# Substitutions in a nanobody against a streptococcal deoxyribonuclease

The binder, a nanobody, covers a patch of a Streptococcus deoxyribonuclease made of a loop and neighbouring stretches of helix and strand. This surface mixes aromatic and aliphatic side chains with polar and charged ones.

Target sequence: MIYRIGLVQNAINIRAQQAAEAEQARQETARLAAEQQQTRIVYVARNGTADVYWYSMENMPSNTRFDRVVSMTEADAIASGKRHTSKE

Starting binder: EVQLVESGGGVVQPGGSLRLSCAASGFTFSNSWDAWYRQAAGIERELIASIINDRPASYVDSVKGRFTISRDNSENTMYLQMNSLRAEDTGLYYCARIDLRVRNHIYWGQGTLVTVSS

The predicted pose of the binder on its target:
């Protein structure tokens, strides 16, 4: 009887530990993604006023005025309300 | 380091043709945006033609069908074939280049003069 109660408590403890480890993994993944956005350079047309940003200038439309493309970090682009293009 | 040198400008009669060249120095084996601009007296420099990699060239309406941009990557040289020239095509012609693998820094040539006069 006491032995069966101890086995149930061990199973509860194991599941709680696994849930905590899964949450820590999710938080670490989110932290690393945020750090990448701080360092990744992106490109924005129309002197930086376009609503979308690109990871590679090679993927931008062929009629792009590249003399009016600016670079910024992905974090700055997102902070300015821009989104990654759906065409990459 | 990229340097651009235009050549091929001169004096031609209306309806004539010229071929401009833009020789670049500095090795670039990959993607660049290459363009021709022109500047008439009292007017801002305007883009007239551009090309990126092997994609179709882009032209402003006033030169479509008369001008053809091309480039020879093995010689690191860009060309502008200008046909059916008009007096309004008179101006200083500049080439420009951006290396798309690096920062969007534009390199300019010094310009070559084209005069279309009867």
């Amino acid at each position: 009887m006491i032995y069966r109660i101890g086995l149930v408590q061990n199973a509860i403890n194991i599941r709680a530990q696994q849930a905590a480890e899964a949450e820590q993994a999710r938080q670490e993944t989110a932290r690393l993604a945020a750090e990448q956005q701080q360092t990744r350079i992106v490109y924005v047309a129309r002197n930086g006023t376009a609503d979308v940003y690109w990871y590679s200038m090679e993927n931008m439309p062929s009629n792009t005025r590249f003399d009016r493309v600016v670079s910024m970090t992905e974090a700055d682009a997102i902070a300015s309300g821009k989104r990654h293009t759906s065409k990459e | 380091e990229v340097q651009l040198v235009e050549s091929g400008g001169g004096v031609v009669q209306p309806g004539g043709s010229l071929r401009l060249s833009c020789a670049a120095s500095g090795f670039t084996f990959s993607n660049s945006w290459d363009a021709w601009y022109r500047q008439a007296a009292g007017i801002e420099r305007e883009l007239i033609a551009s090309i990126i990699n092997d994609r179709p060239a882009s032209y402003v309406d006033s030169v479509k069908g008369r001008f053809t941009i091309s480039r020879d990557n093995s010689e690191n040289t860009m060309y502008l074939q200008m046909n059916s020239l008009r007096a309004e095509d008179t101006g200083l012609y500049y080439c420009a280049r951006i290396d798309l693998r690096v920062r969007n820094h534009i390199y300019w040539g010094q310009g070559t003069l084209v005069t279309v006069s009867s």

At the start, binder W33, I52, I98 and L100 surround target F66 in the loop. Binder N31 meets target E58 in a helix, and binder N104 reaches target V69 in a strand. Numbering is sequential along each chain, not by an antibody scheme.

All structures and changes in binding here are computed, not measured. Each trial alters the running best and is compared with it.

## Trial 1

What would you anticipate from V to N at position 102 of the binder?

Prediction: A decline in binding. In CDR3, V102 only grazes target Y43 and M57. The variant has no reliable pose, so the contacts leave the decline unexplained.

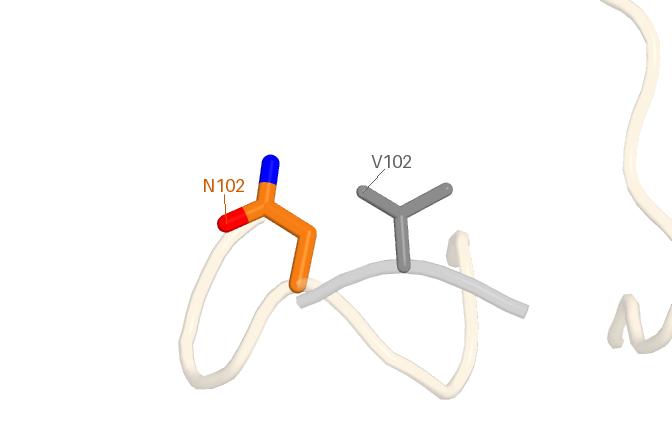
V to N at position 102 on the earlier pose, old side chain gray and new orange; target residues, blue elsewhere, are too distant to draw. These views use one predicted model apiece and draw its polar contacts as dashes; the description keeps to bonds found in a majority of the models.

## Trial 2

Are N to S at position 31 and W to K at position 33 together beneficial for engaging the target?

Prediction: No, they are detrimental. In CDR1, N31 hydrogen-bonds to target E58, and W33 lies against target F66 and D67. The variant cannot be placed confidently, and neither substitution can be blamed alone.

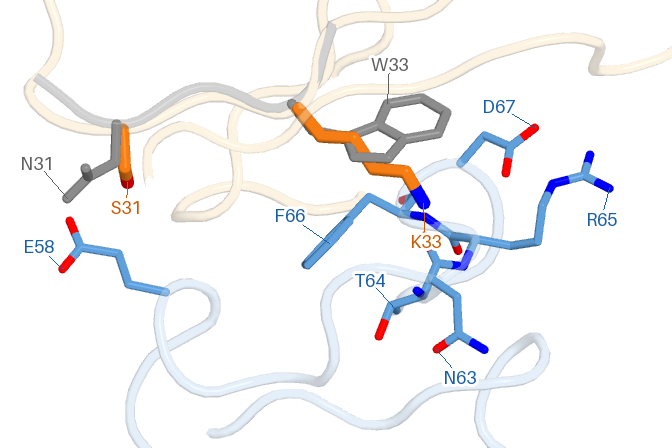
Substitutions to S31 and K33 on the earlier pose, with target E58, F66 and D67.

## Trial 3

How does W to L at position 33 affect the favourability of binding?

Prediction: It goes down. No dependable pose emerges, but leucine may be too small to replace the broad ring against target F66 and D67.

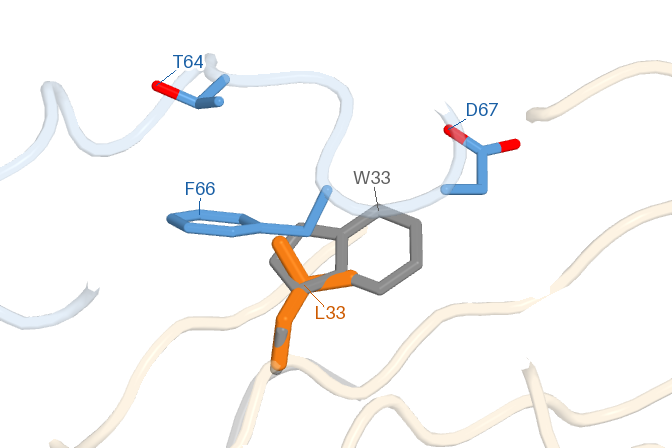
W to L at position 33 on the earlier pose, with target T64, F66 and D67.

## Trial 4

Do N to S at position 31 and R to K at position 101 reduce the binder's hold?

Prediction: No, the hold becomes firmer. Binder S31 still touches target E58, without asparagine's hydrogen bond. Binder K101 settles against that same acidic residue, which arginine only brushed. A closer positive charge may help, though the two effects are not separated. Both substitutions join the running best.

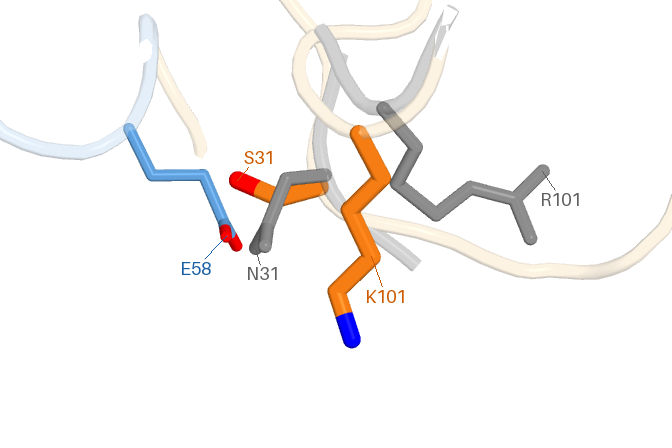
Substitutions to S31 and K101, with target E58.

## Trial 5

If you tried I to V at position 52, what would you expect?

Prediction: An improvement. This CDR2 residue stays against target S62 and F66, while binder W33 and R55 lose hydrogen bonds to the target backbone. The contacts do not explain the gain. V52 is carried forward.

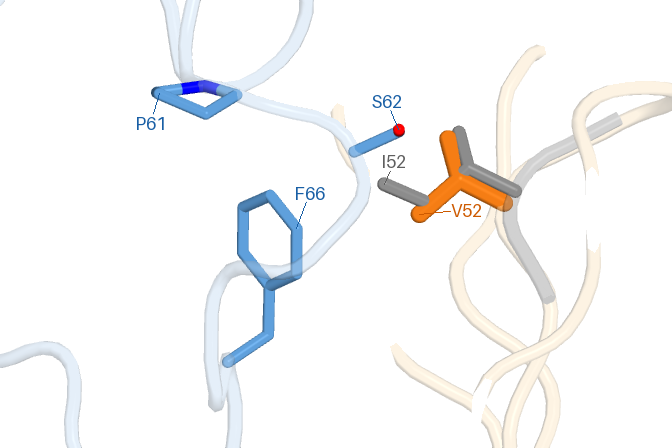
I to V at position 52, with target P61, S62 and F66.

## Trial 6

Can W to Y at position 33 be regarded as beneficial?

Prediction: No, it is strongly detrimental. Tyrosine keeps target F66 but loses D67. Binder V52 also loses target F66, although binder I106 picks up D67. The smaller ring may fill this space less well.

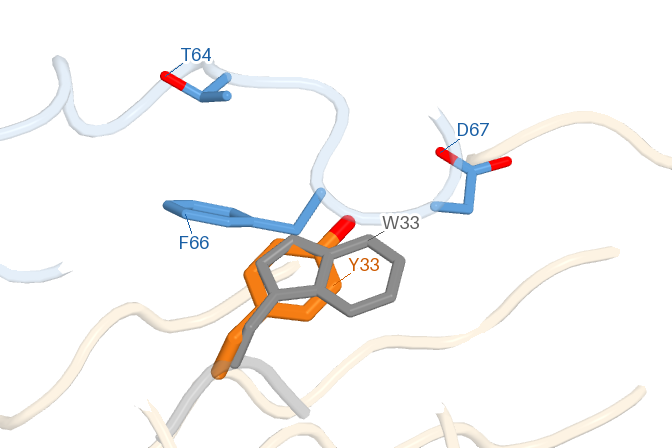
W to Y at position 33, with target T64, F66 and D67.

## Trial 7

What does N to G at position 104 do to the favourability of binding?

Prediction: It is essentially unaffected. Asparagine touches target Y43, M57 and V69 and hydrogen-bonds to S71 and the V69 backbone, whereas glycine scarcely reaches M57. Those bonds may only repay the cost of stripping water from a polar group. N104 stays.

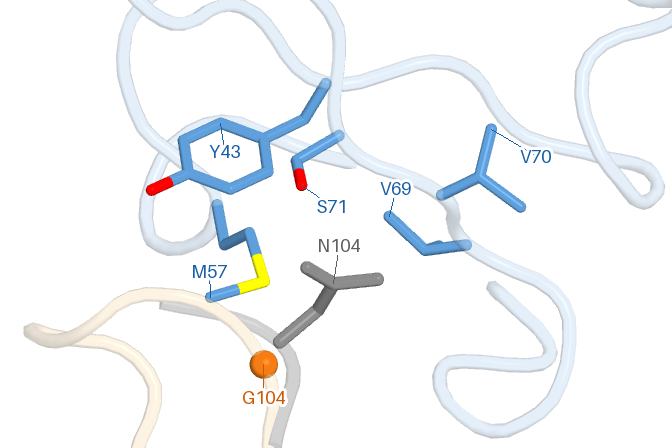
N to G at position 104, with target Y43, M57, V69 and S71.

## Trial 8

Does L to Y at position 100 loosen the binder's hold?

Prediction: Yes, greatly. Leucine rests on target M57 and F66. Tyrosine reaches target Y43, V69 and S71, but the pose shifts, breaking hydrogen bonds from binder S31 and Y37 to target E58 and D67. The larger, more polar side chain probably cannot fit the original arrangement.

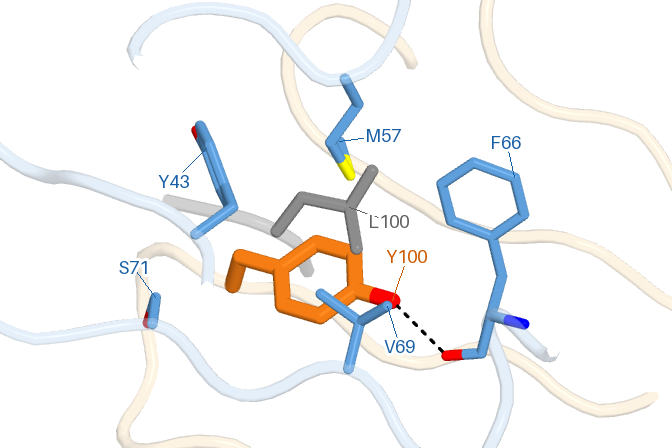
L to Y at position 100, the old binder laid onto the new pose, with target Y43, M57, F66, V69 and S71.

## Trial 9

What would you anticipate from S to N at position 31 with R to L at position 55?

Prediction: A decline. The two positions keep their respective contacts with target E58 and S62, and binder L100 gains one with E58. The contacts reveal no cause.

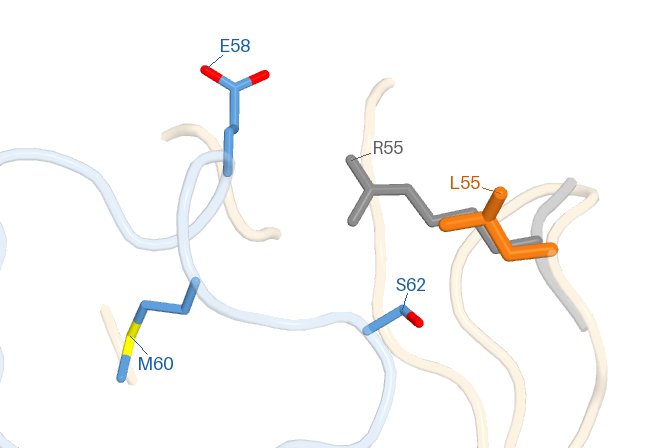
R to L at position 55, with target E58, M60 and S62.

## Trial 10

Is N to P at position 104 beneficial for engaging the target?

Prediction: Yes. Proline gives up asparagine's hydrogen bonds but fits against target Y43, M57, V69, V70 and S71. Its compact ring probably suits this largely nonpolar patch and may stiffen CDR3. Although binder S31 loses its hydrogen bond to target E58, P104 joins the running best.

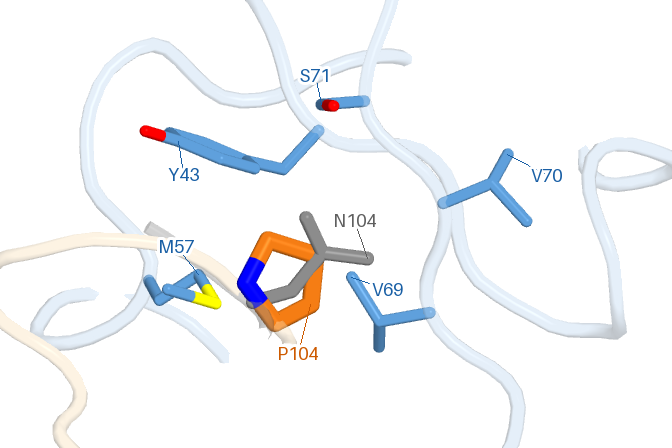
N to P at position 104, with target Y43, M57, V69, V70 and S71.

## Trial 11

How do I to L at position 98 and R to P at position 103 affect the favourability of binding?

Prediction: It falls sharply. Beforehand, binder I98 sits on target F66 and binder R103 skims target M57. Afterwards the pose is uncertain. Altered branching or a constrained CDR3 backbone could be responsible.

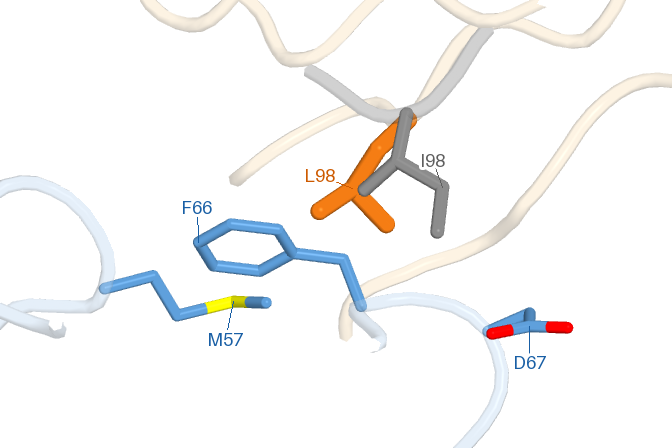
I to L at position 98, with target M57, F66 and D67.

## Trial 12

Do V to K at position 52 and I to F at position 98 weaken the hold?

Prediction: Yes, by a lot. Both residues still touch target F66. Binder K52 adds hydrogen bonds to the target backbone at E58 and M60, binder F98 reaches target M57, and binder K101 forms a salt bridge with target E58. Crowding or burial of a charge might outweigh these gains, but the contacts alone do not show why it loses.

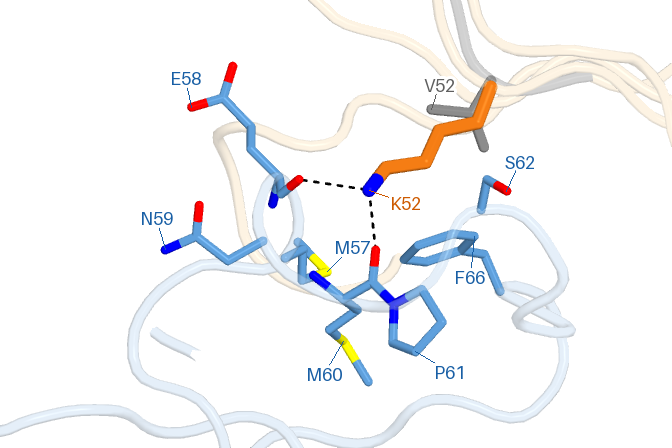
V to K at position 52, with target E58, M60, S62 and F66.

## Trial 13

If you tried R to Y at position 55, what would follow?

Prediction: Essentially no change. Either side chain leans on target S62, suggesting that charge is unnecessary here. Binder S31 regains its hydrogen bond to target E58, to no evident benefit. R55 stays.

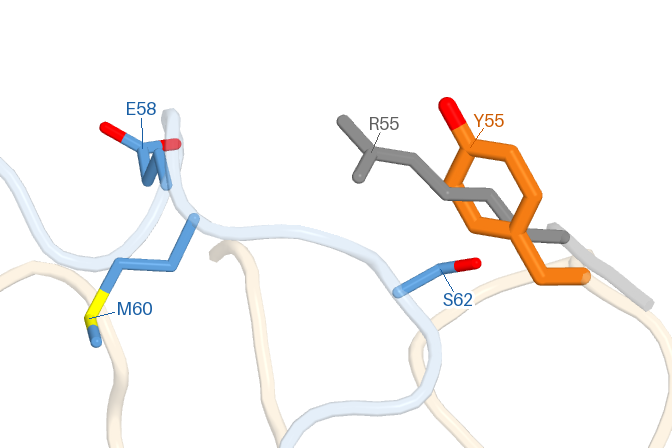
R to Y at position 55, with target E58, M60 and S62.

## Trial 14

Can R to K at position 55 be counted as beneficial?

Prediction: No, it is inconsequential. Lysine preserves both the positive charge and the contact with target S62. The running best is unchanged.

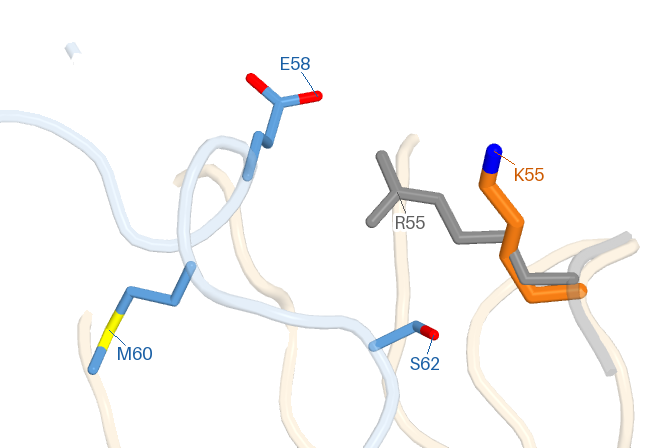
R to K at position 55, with target E58, M60 and S62.

## Trial 15

With binder P104 now present, how does W to Y at position 33 affect the favourability of binding?

Prediction: It goes down. Tyrosine again keeps target F66 and loses D67. New hydrogen bonds from binder S31 and R55 apparently cannot make up for the smaller ring.

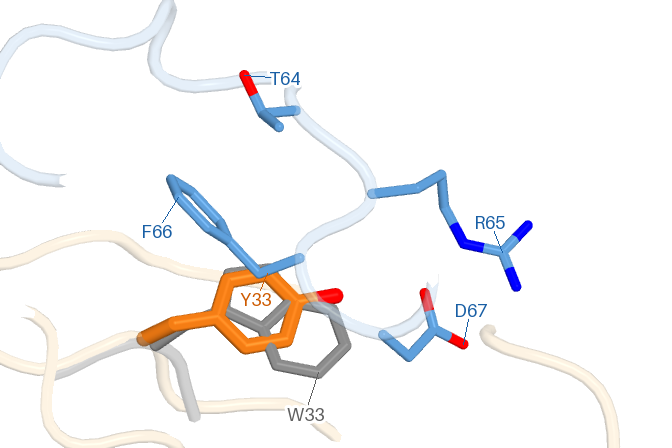
W to Y at position 33, with target T64, R65, F66 and D67.

## Trial 16

Does P to M at position 104 reduce the hold on the target?

Prediction: Yes, the hold is reduced. Methionine retains target Y43, M57 and V69 but misses V70 and S71. Binder V102 loses its backbone hydrogen bond to target Y43, though others form elsewhere. Proline's shape seems to matter beyond its nonpolar character.

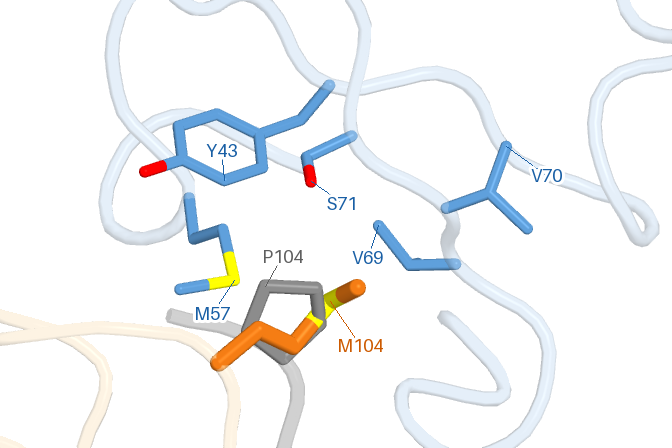
P to M at position 104, with target Y43, M57, V69, V70 and S71.

## Trial 17

What outcome would you expect from K to Y at position 101?

Prediction: A large decline. Lysine lies against target E58, whereas tyrosine finds no lasting contact. Losing a positive charge beside that glutamate is a plausible cause, and the hydrogen bonds that binder R55 gains to the target backbone do not compensate.

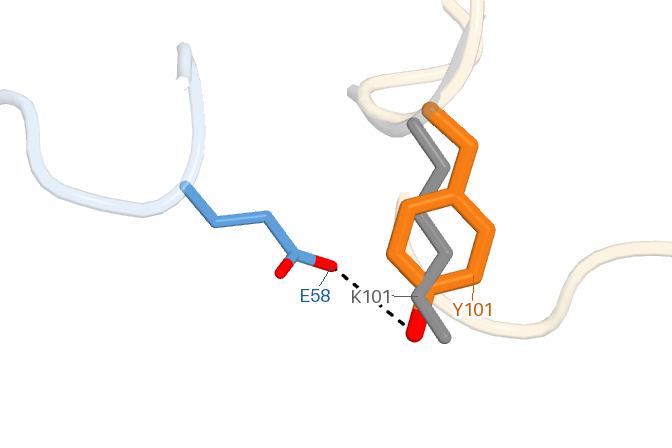
K to Y at position 101, with target E58.

## Trial 18

Does I to H at position 106 benefit engagement of the target?

Prediction: No, it is highly detrimental. Isoleucine hardly meets target D67, and the variant has no trustworthy pose. So slight a contact cannot explain the loss; I106 may instead support the shape of CDR3.

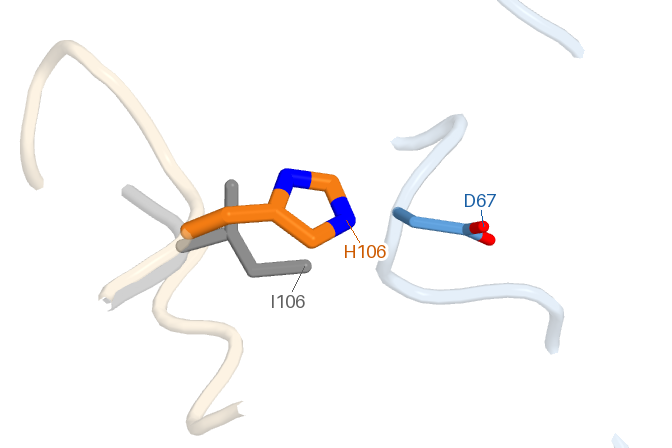
I to H at position 106 on the earlier pose, with target D67.

## What this target wants from a binder

The overall best carries S31, V52, K101 and P104, from trials 4, 5 and 10. It is predicted to bind far better than the start, with a confidently modelled interface.

Final binder: EVQLVESGGGVVQPGGSLRLSCAASGFTFSSSWDAWYRQAAGIERELIASIVNDRPASYVDSVKGRFTISRDNSENTMYLQMNSLRAEDTGLYYCARIDLKVRPHIYWGQGTLVTVSS

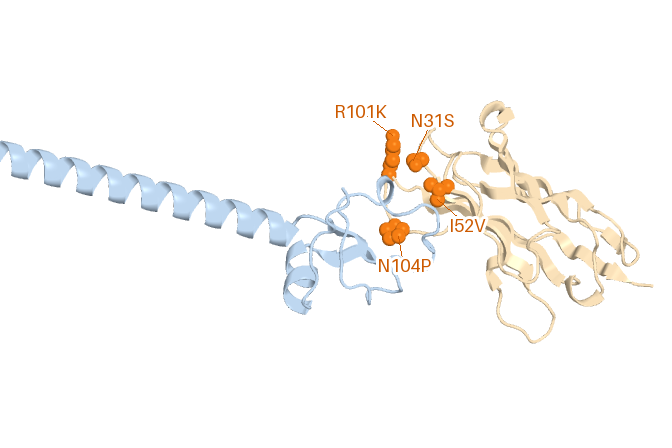
The final complex, target pale blue and binder pale orange, with side chains that differ from the start as orange spheres.

The predictions favour a nonpolar collar around target F66, formed by binder W33, V52, I98 and L100. Tryptophan beats every alternative tried at 33, valine beats isoleucine at 52, and leucine far outranks tyrosine at 100. Framework Y37 and L47 meet target D67 and R65, but are never varied.

They also favour compact, rigid P104 against the target's strands and M57, and positively charged K101 beside target E58. Binder S31 touches E58 too, though its own contribution is not isolated. Binder position 55 accepts arginine, lysine or tyrosine.

The predictions argue against enlarging binder positions 52 and 98 together, pairing L98 with P103, or placing polar N102 or H106 in CDR3. Extra hydrogen bonds alone are a poor guide, since several variants gain them and still rank lower.